# Fitting a minibinder to the regulator of nucleoside diphosphate kinase

The site on this Algoriphagus protein, the regulator of nucleoside diphosphate kinase, poses a problem of mixed chemistry. Aliphatic and aromatic side chains lie among loops bearing polar and charged groups. A binder must cover the nonpolar surface while compensating any polar group that it strips of water.

Target sequence: MKLQLKESDYLIIRSLITNSKTQIPLNEKLKLEEEIQKSRIIKDRNFPPDVVCLGCRVEILDLNSMIKNTLIIVLPEEARIKEQKVSLFAPLAIALLGEKEGQIIQWKVQRGTLRLKIIKVEQAVD

Starting binder, a helical protein of 84 residues: MSKEEVKKFLEELLKEIDEGEKKGVSFSEIREEVKKKVDELLEKMSPDDDDKAYKVLIMLLAFMPYETVKQLQELVRYYIKKLD

Structure prediction before any mutation:
């Protein structure tokens, strides 16, 4: 599956990965670089309003448990779980980035696969 | 495995995180040990275990930070309270 990346997000992610200031495990860093390399980069003014990007508030529904989760995807230093602000590099945030509202993603965990539906995407204004 | 047993597991995990920080263990090592222990617990759990406890562990892995010990401590505390 190919990521749709907002150009400004792509530049931010690439800068963070290349500077190695984050403590992302090497194998996960390499996987992310590979996915970004395959991604379709879209200029900010053309970016679809229903696609997950940095700064988005995202509502997801776990189709197995019917539990809803809301997260705001933020820069790593801004992460604060009590405010539902989750780092751009958190595993689930990476899995959601570039996905479209209404899509169901399959996110693999060690013991199985979650089916997560993106039920709402709210992009930050300006 | 019961909700109470998972809550106790997380409380012990938080103590281990605190102790590692005090001893100067790197965040990378602390994070990998936390991930390993949560993965090992998930491997032991069955579909018949408490759904909420299972999902809490899954969400802990899903939101696991790569930045600071403080963020990891906050995540574990957050999910301990979710099991109350």
């Amino acid at each position: 599956m190919k990521l749709q990346l907002k150009e400004s997000d792509y530049l931010i992610i690439r800068s963070l990965i290349t500077n190695s200031k984050t403590q992302i495990p090497l194998n996960e860093k390499l996987k992310l670089e590979e996915e970004i390399q395959k991604s379709r980069i879209i200029k900010d003014r053309n970016f679809p309003p229903d696609v997950v990007c940095l700064g988005c508030r995202v509502e997801i529904l776990d189709l197995n448990s019917m539990i809803k989760n809301t997260l705001i995807i933020v820069l790593p230093e801004e992460a604060r779980i009590k405010e539902q602000k989750v780092s751009l590099f958190a595993p689930l945030a990476i899995a959601l980035l570039g996905e479209k509202e209404g899509q169901i993603i399959q996110w693999k965990v060690q013991r199985g696969t979650l089916r997560l539906k993106i039920i709402k995407v709210e992009q930050a204004v300006d | 495995m019961s909700k109470e047993e998972v809550k106790k597991f997380l409380e012990e995990l938080l103590k281990e995180i605190d102790e590692g920080e005090k001893k100067g263990v790197s965040f990378s090592e602390i994070r990998e040990e936390v991930k390993k222990k949560v993965d090992e617990l998930l491997e032991k759990m069955s579909p018949d275990d408490d759904d909420k406890a299972y999902k809490v562990l899954i969400m802990l892995l899903a939101f696991m930070p790569y930045e600071t010990v403080k963020q990891l401590q906050e995540l574990v505390r957050y999910y301990i309270k979710k099991l109350d």

All structures and binding effects described here are model predictions, not experimental findings. Each design makes one mutation in the parent, the best design so far, and is compared with it.

## 1. M59T

When M59T is put into the binder, predicted affinity falls. M59, in helix 3, only grazes target N69, yet the variant has no reliable bound pose. So light a contact explains little, though the β-branched threonine may suit the helix less well. The parent is kept.

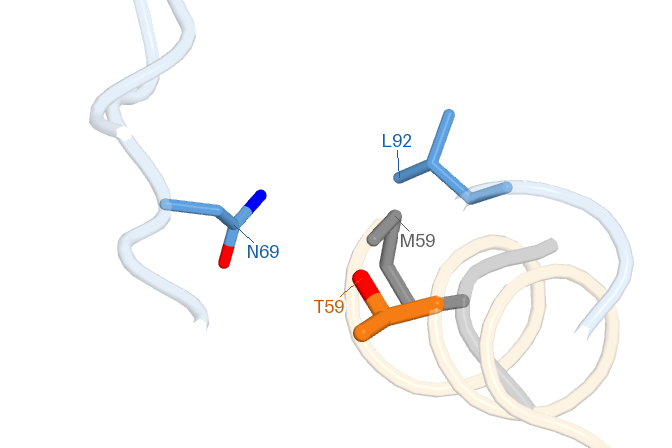
M59T beside target N69 and L92, with the old side chain gray, the new one orange and target residues blue. Here and below, any dashes link polar atoms that lie close in one sampled model; the text goes by what most predictions agree on, which may be fewer bonds.

## 2. E67F

E67F is predicted to be detrimental to binding. From the loop before helix 4, E67 lies against target P76 and hydrogen-bonds to S87. Phenylalanine cannot make that bond, which may be why the variant cannot be placed with confidence. E67 stays.

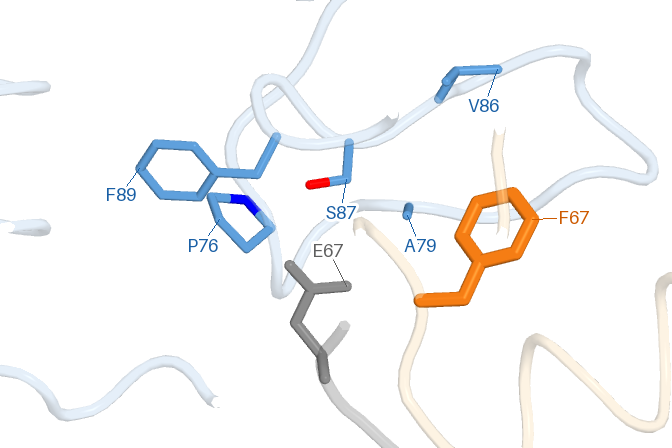
E67F, laid onto the parent's pose, with target P76, A79, V86, S87 and F89.

## 3. D39Y

If D39Y is tested, it is expected to come out behind the parent. D39 in helix 2 rests against target Q110, whereas the tyrosine variant finds no dependable pose. A small carboxylate plausibly suits the neighboring amide better than a bulky ring does. The mutation is dropped.

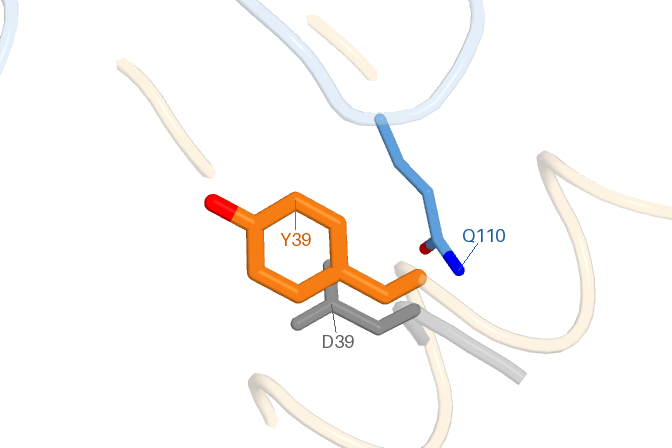
D39Y beside target Q110.

## 4. M59I

In the M59I variant, the modelled hold on the target is far weaker. The parent's light touch on target N69 gives way to an uncertain pose. Isoleucine is nonpolar like methionine but β-branched like threonine, suggesting that this position needs a flexible, unbranched chain. M59 is retained.

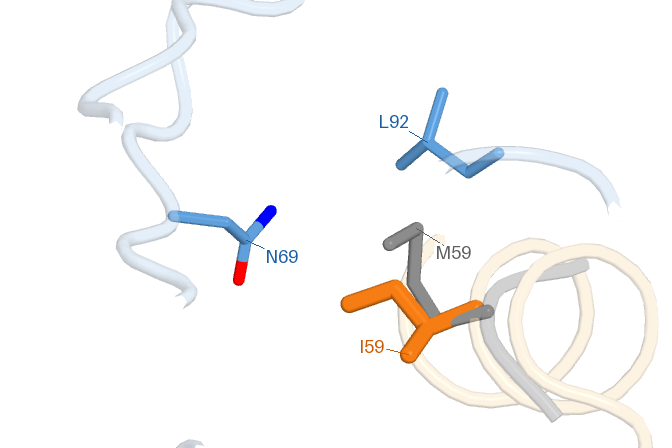
M59I with target N69 and L92.

## 5. E43Y

With E43Y in the binder, predicted affinity holds. E43 in helix 2 skims target Q110 and R111, and tyrosine skims only R111. Neither side chain appears engaged enough to matter, and the parent stands.

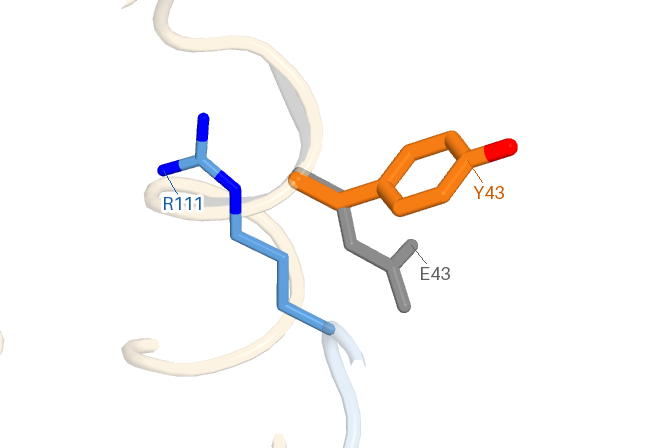
E43Y near target R111, with the parent laid onto the new pose.

## 6. F27W

F27W is predicted to be neutral for binding. Either ring at this helix 2 position makes only glancing contact with target Q23, so the larger aromatic surface seems to go unused. F27 stays.

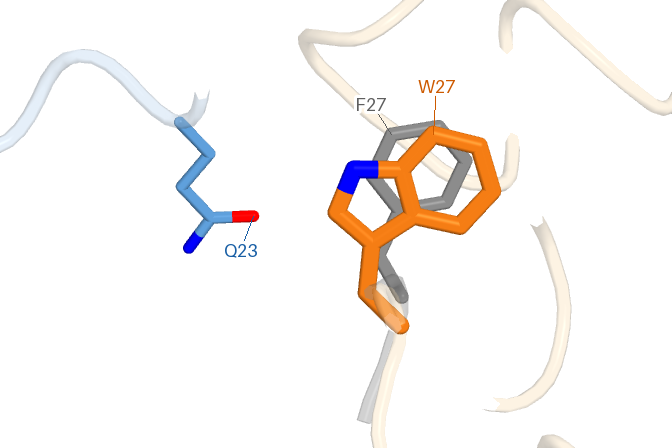
F27W beside target Q23.

## 7. D50P

D50P is expected to come out ahead of the parent. Neither residue at this loop position has a steady target contact. Elsewhere, binder K52 gains packing against target I67, while binder I58 and Y66 lose theirs against target L114 and E28, respectively. These shifts do not clearly explain the gain, and proline may instead act by stiffening the loop before helix 3. This design becomes the parent.

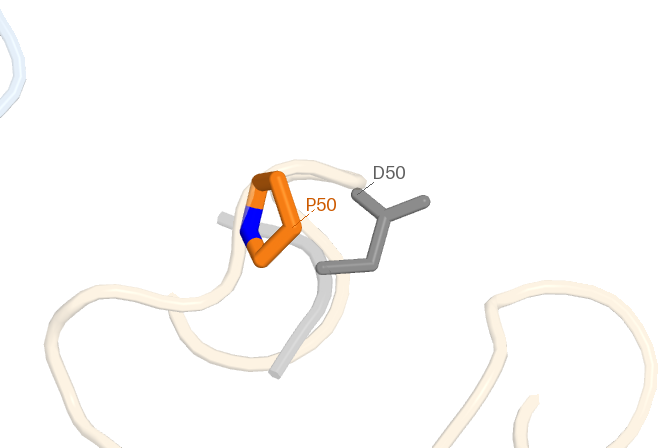
D50P, with the earlier binder laid onto the new pose and no target residue close enough to draw.

## 8. E67W

In the E67W variant, the computed hold on the target is weaker. Tryptophan keeps contact with target P76 and reaches T22, but forfeits the hydrogen bond to S87. Binder Y66 also trades target Q23 for A90 and P91. As with phenylalanine, aromatic surface seems a poor substitute for the polar bond. E67 is kept.

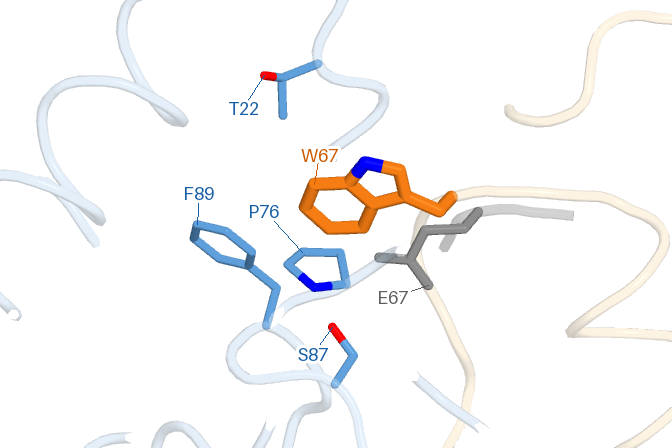
E67W among target T22, P76, S87 and F89.

## 9. I58V

When I58V is introduced, predicted affinity is about the same. In helix 3, valine preserves the contact with target V109 and adds L114, while binder M45 loses its backbone hydrogen bond to target R111. This nonpolar patch appears to accept either aliphatic residue. The parent is unchanged.

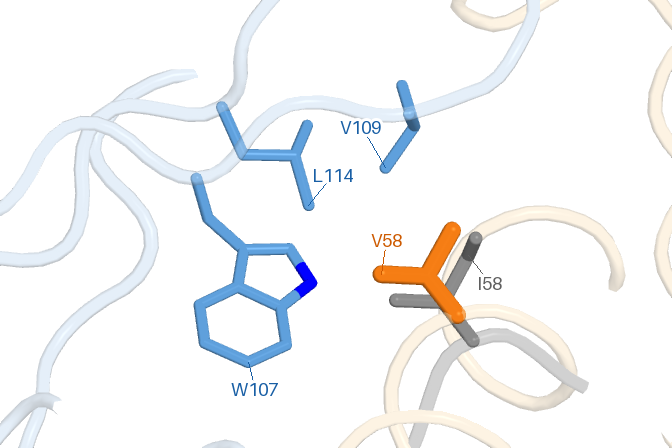
I58V with target W107, V109 and L114.

## 10. Q71W

Relative to the parent, Q71W is modelled as neutral for binding. Q71 in helix 4 hydrogen-bonds to the backbone of target P76, whereas tryptophan finds no steady partner. Elsewhere, the binder loses a salt bridge to target D62 and some packing on I67 and V109, but gains a backbone hydrogen bond to target R111 and packing on L114 and E28. The changes may cancel, and Q71 stays.

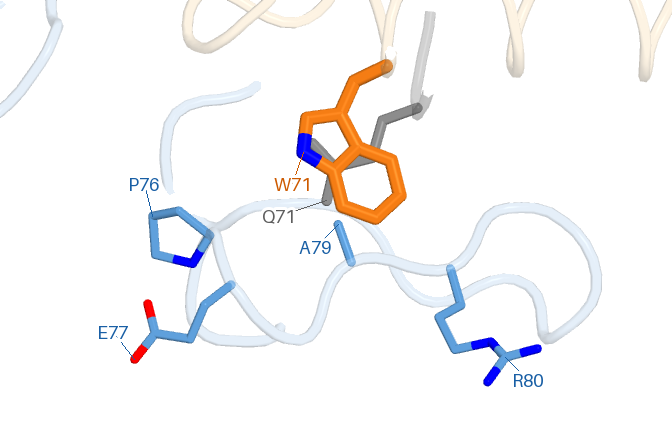
Q71W near target P76, E77, A79 and R80.

## 11. A62M

If tested, A62M is expected to trail the parent. Binder A62, in helix 3, shares a backbone-to-backbone hydrogen bond with target L92 and nestles against L92 and W107. Methionine keeps all this and reaches target L116, but binder K52 and K55 lose contact with target I67. Its bulk may displace the rest of the helix. Alanine is retained.

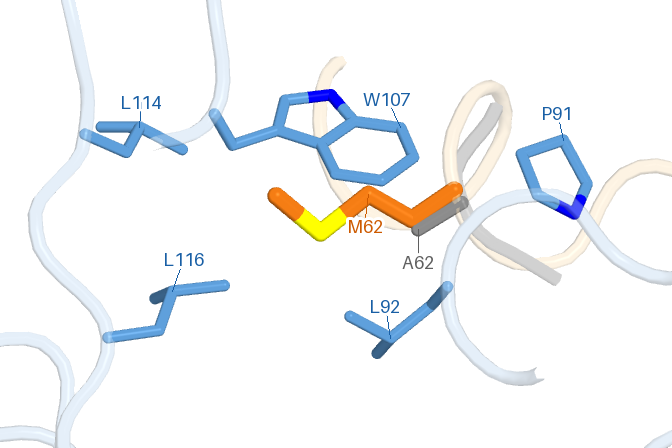
A62M among target P91, L92, W107, L114 and L116.

## 12. E74F

In the E74F variant, the predicted grip on the target is much weaker. E74 in helix 4 merely brushes target R80 and I81, yet no trustworthy pose emerges with phenylalanine. Lost attraction to the arginine may contribute, but the contacts do not explain so large an effect. The parent stands.

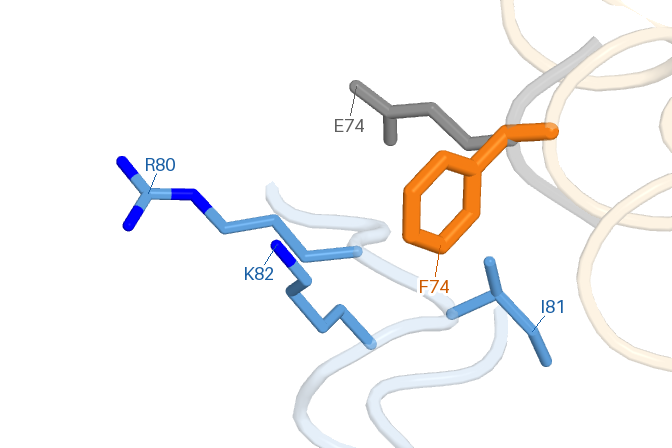
E74F beside target R80, I81 and K82.

## 13. S28L

When S28L is put into the binder, predicted affinity rises. Serine in helix 2 scarcely reaches target Q23, while leucine settles against target P25. Covering the nonpolar proline ring probably outweighs the lost contact between binder K52 and target I67. S28L joins D50P in the parent.

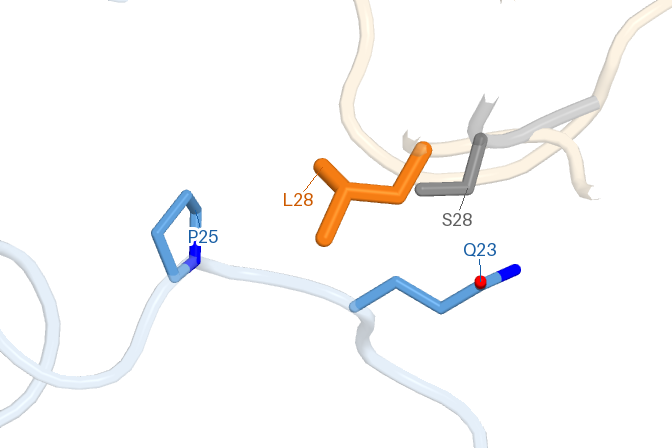
S28L with target Q23 and P25.

## 14. F27K

F27K is computed to be neutral for binding. In this parent F27 leans on target Q23, and lysine keeps that contact while adding a hydrogen bond. Binder R31 gains packing on target P25 and a salt bridge to E28, and binder Q71 bonds to the backbone of target A79. The new polar contacts may only repay the cost of shedding water. F27 is kept.

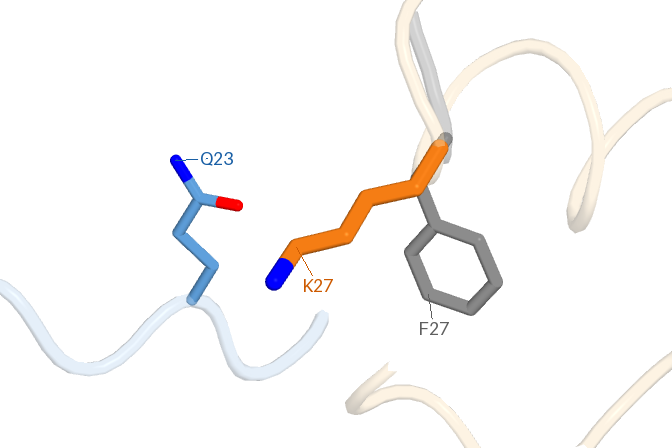
F27K beside target Q23.

## 15. A62D

A62D is expected to finish far behind the parent. Alanine fits against target L92 and W107, whereas the aspartate variant lacks a credible pose. Burying a larger, charged group among these nonpolar side chains, next to a backbone hydrogen bond, is probably costly. The mutation is dropped.

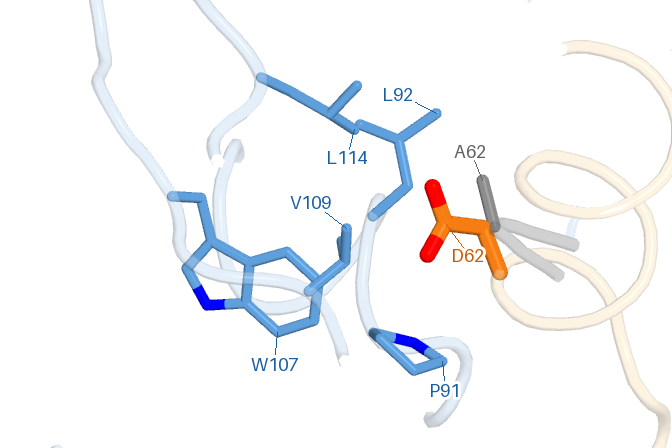
A62D among target P91, L92, W107, V109 and L114.

## 16. L75P

In the L75P variant, the modelled hold is far weaker. L75 lies against target I81, and with proline the binder can no longer be reliably placed. Proline lacks the amide hydrogen needed within a helix, so it probably distorts helix 4 as well as removing leucine's packing. L75 stays.

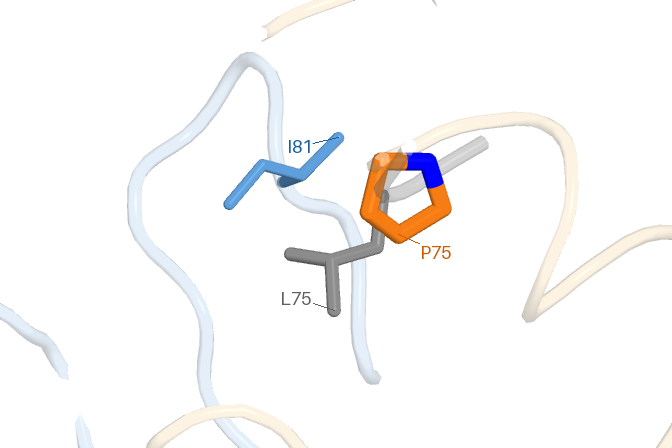
L75P beside target I81.

## 17. K55M

With K55M in the binder, predicted affinity rises. K55 in helix 3 forms a salt bridge with target D62 and touches target I67. Methionine gives up the charge pair but lies across target D62, S65 and I67, and binder P50 now meets target N64. Broader packing, with no charge to desolvate, seems worth more here than the salt bridge. K55M is carried forward.

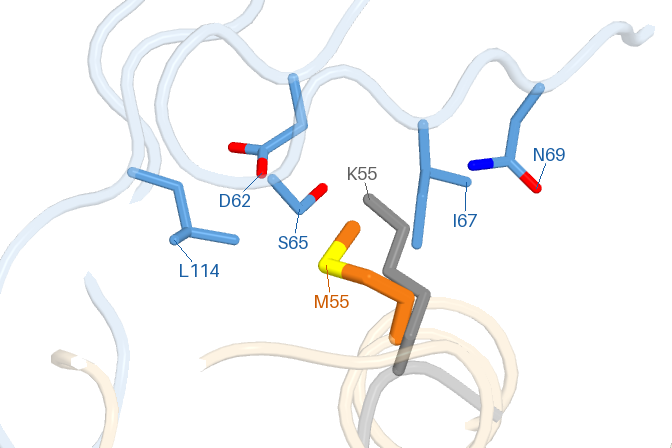
K55M among target D62, S65, I67, N69 and L114.

## 18. A62M

A62M, now made in the parent that includes S28L and K55M, is predicted to be strongly detrimental to binding. Methionine again keeps alanine's contacts and adds target L116. This time binder D39 loses its packing on target Q110, and binder M45 its backbone hydrogen bond to target R111. In both backgrounds, extra bulk here appears to be paid for elsewhere. The parent is kept.

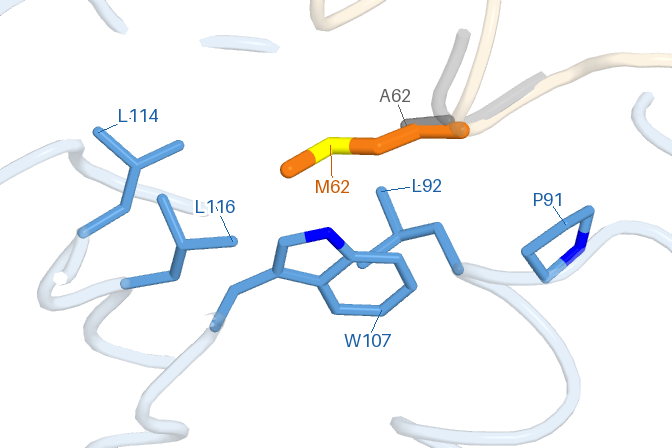
A62M with target P91, L92, W107, L114 and L116.

## The resulting binder

The best design carries D50P, S28L and K55M, and is predicted to bind far better than the starting one, with a confidently modelled interface.

Final sequence: MSKEEVKKFLEELLKEIDEGEKKGVSFLEIREEVKKKVDELLEKMSPDDPDKAYMVLIMLLAFMPYETVKQLQELVRYYIKKLD

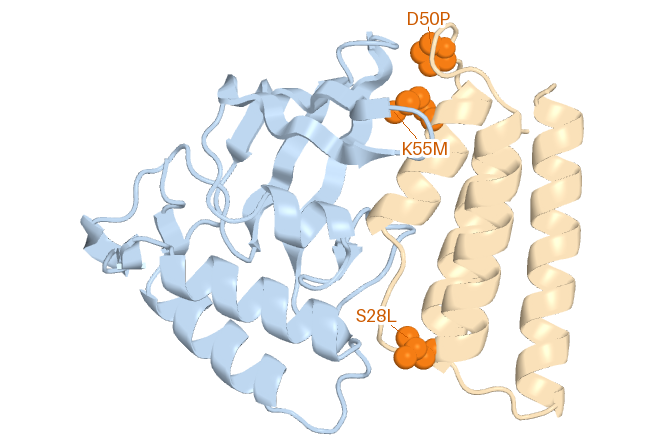
The final complex, with the target pale blue, the binder pale orange and the side chains changed from the start as orange spheres.

## What this target wants

The predictions favor a closely fitted nonpolar center. Binder position 62 is best left as alanine, tucked against target L92 and W107 and joined to L92 through the backbone. Nearby, isoleucine or valine at 58 covers target V109, and unbranched M59 meets target N69. Binder L75 rests on target I81. The binder's aromatic residues F63, Y66 and Y78, never varied here, extend the packing over target residues including V86, F89 and I81.

Around this center, the models prefer leucine at binder position 28 against target P25, methionine at 55 against target I67, and proline in the loop at 50. They also favor keeping the binder's acidic residues D39, bonded to target Q110, E67, bonded to target S87, and E74, whose role is less clear.

The predictions argue against aromatic replacements for those acids, bulk or charge at 62, β-branching at 59 and proline at 75. The changes tried at 27, 43 and 71 make little difference. An added contact appears useful only when it preserves the fit of the interface as a whole.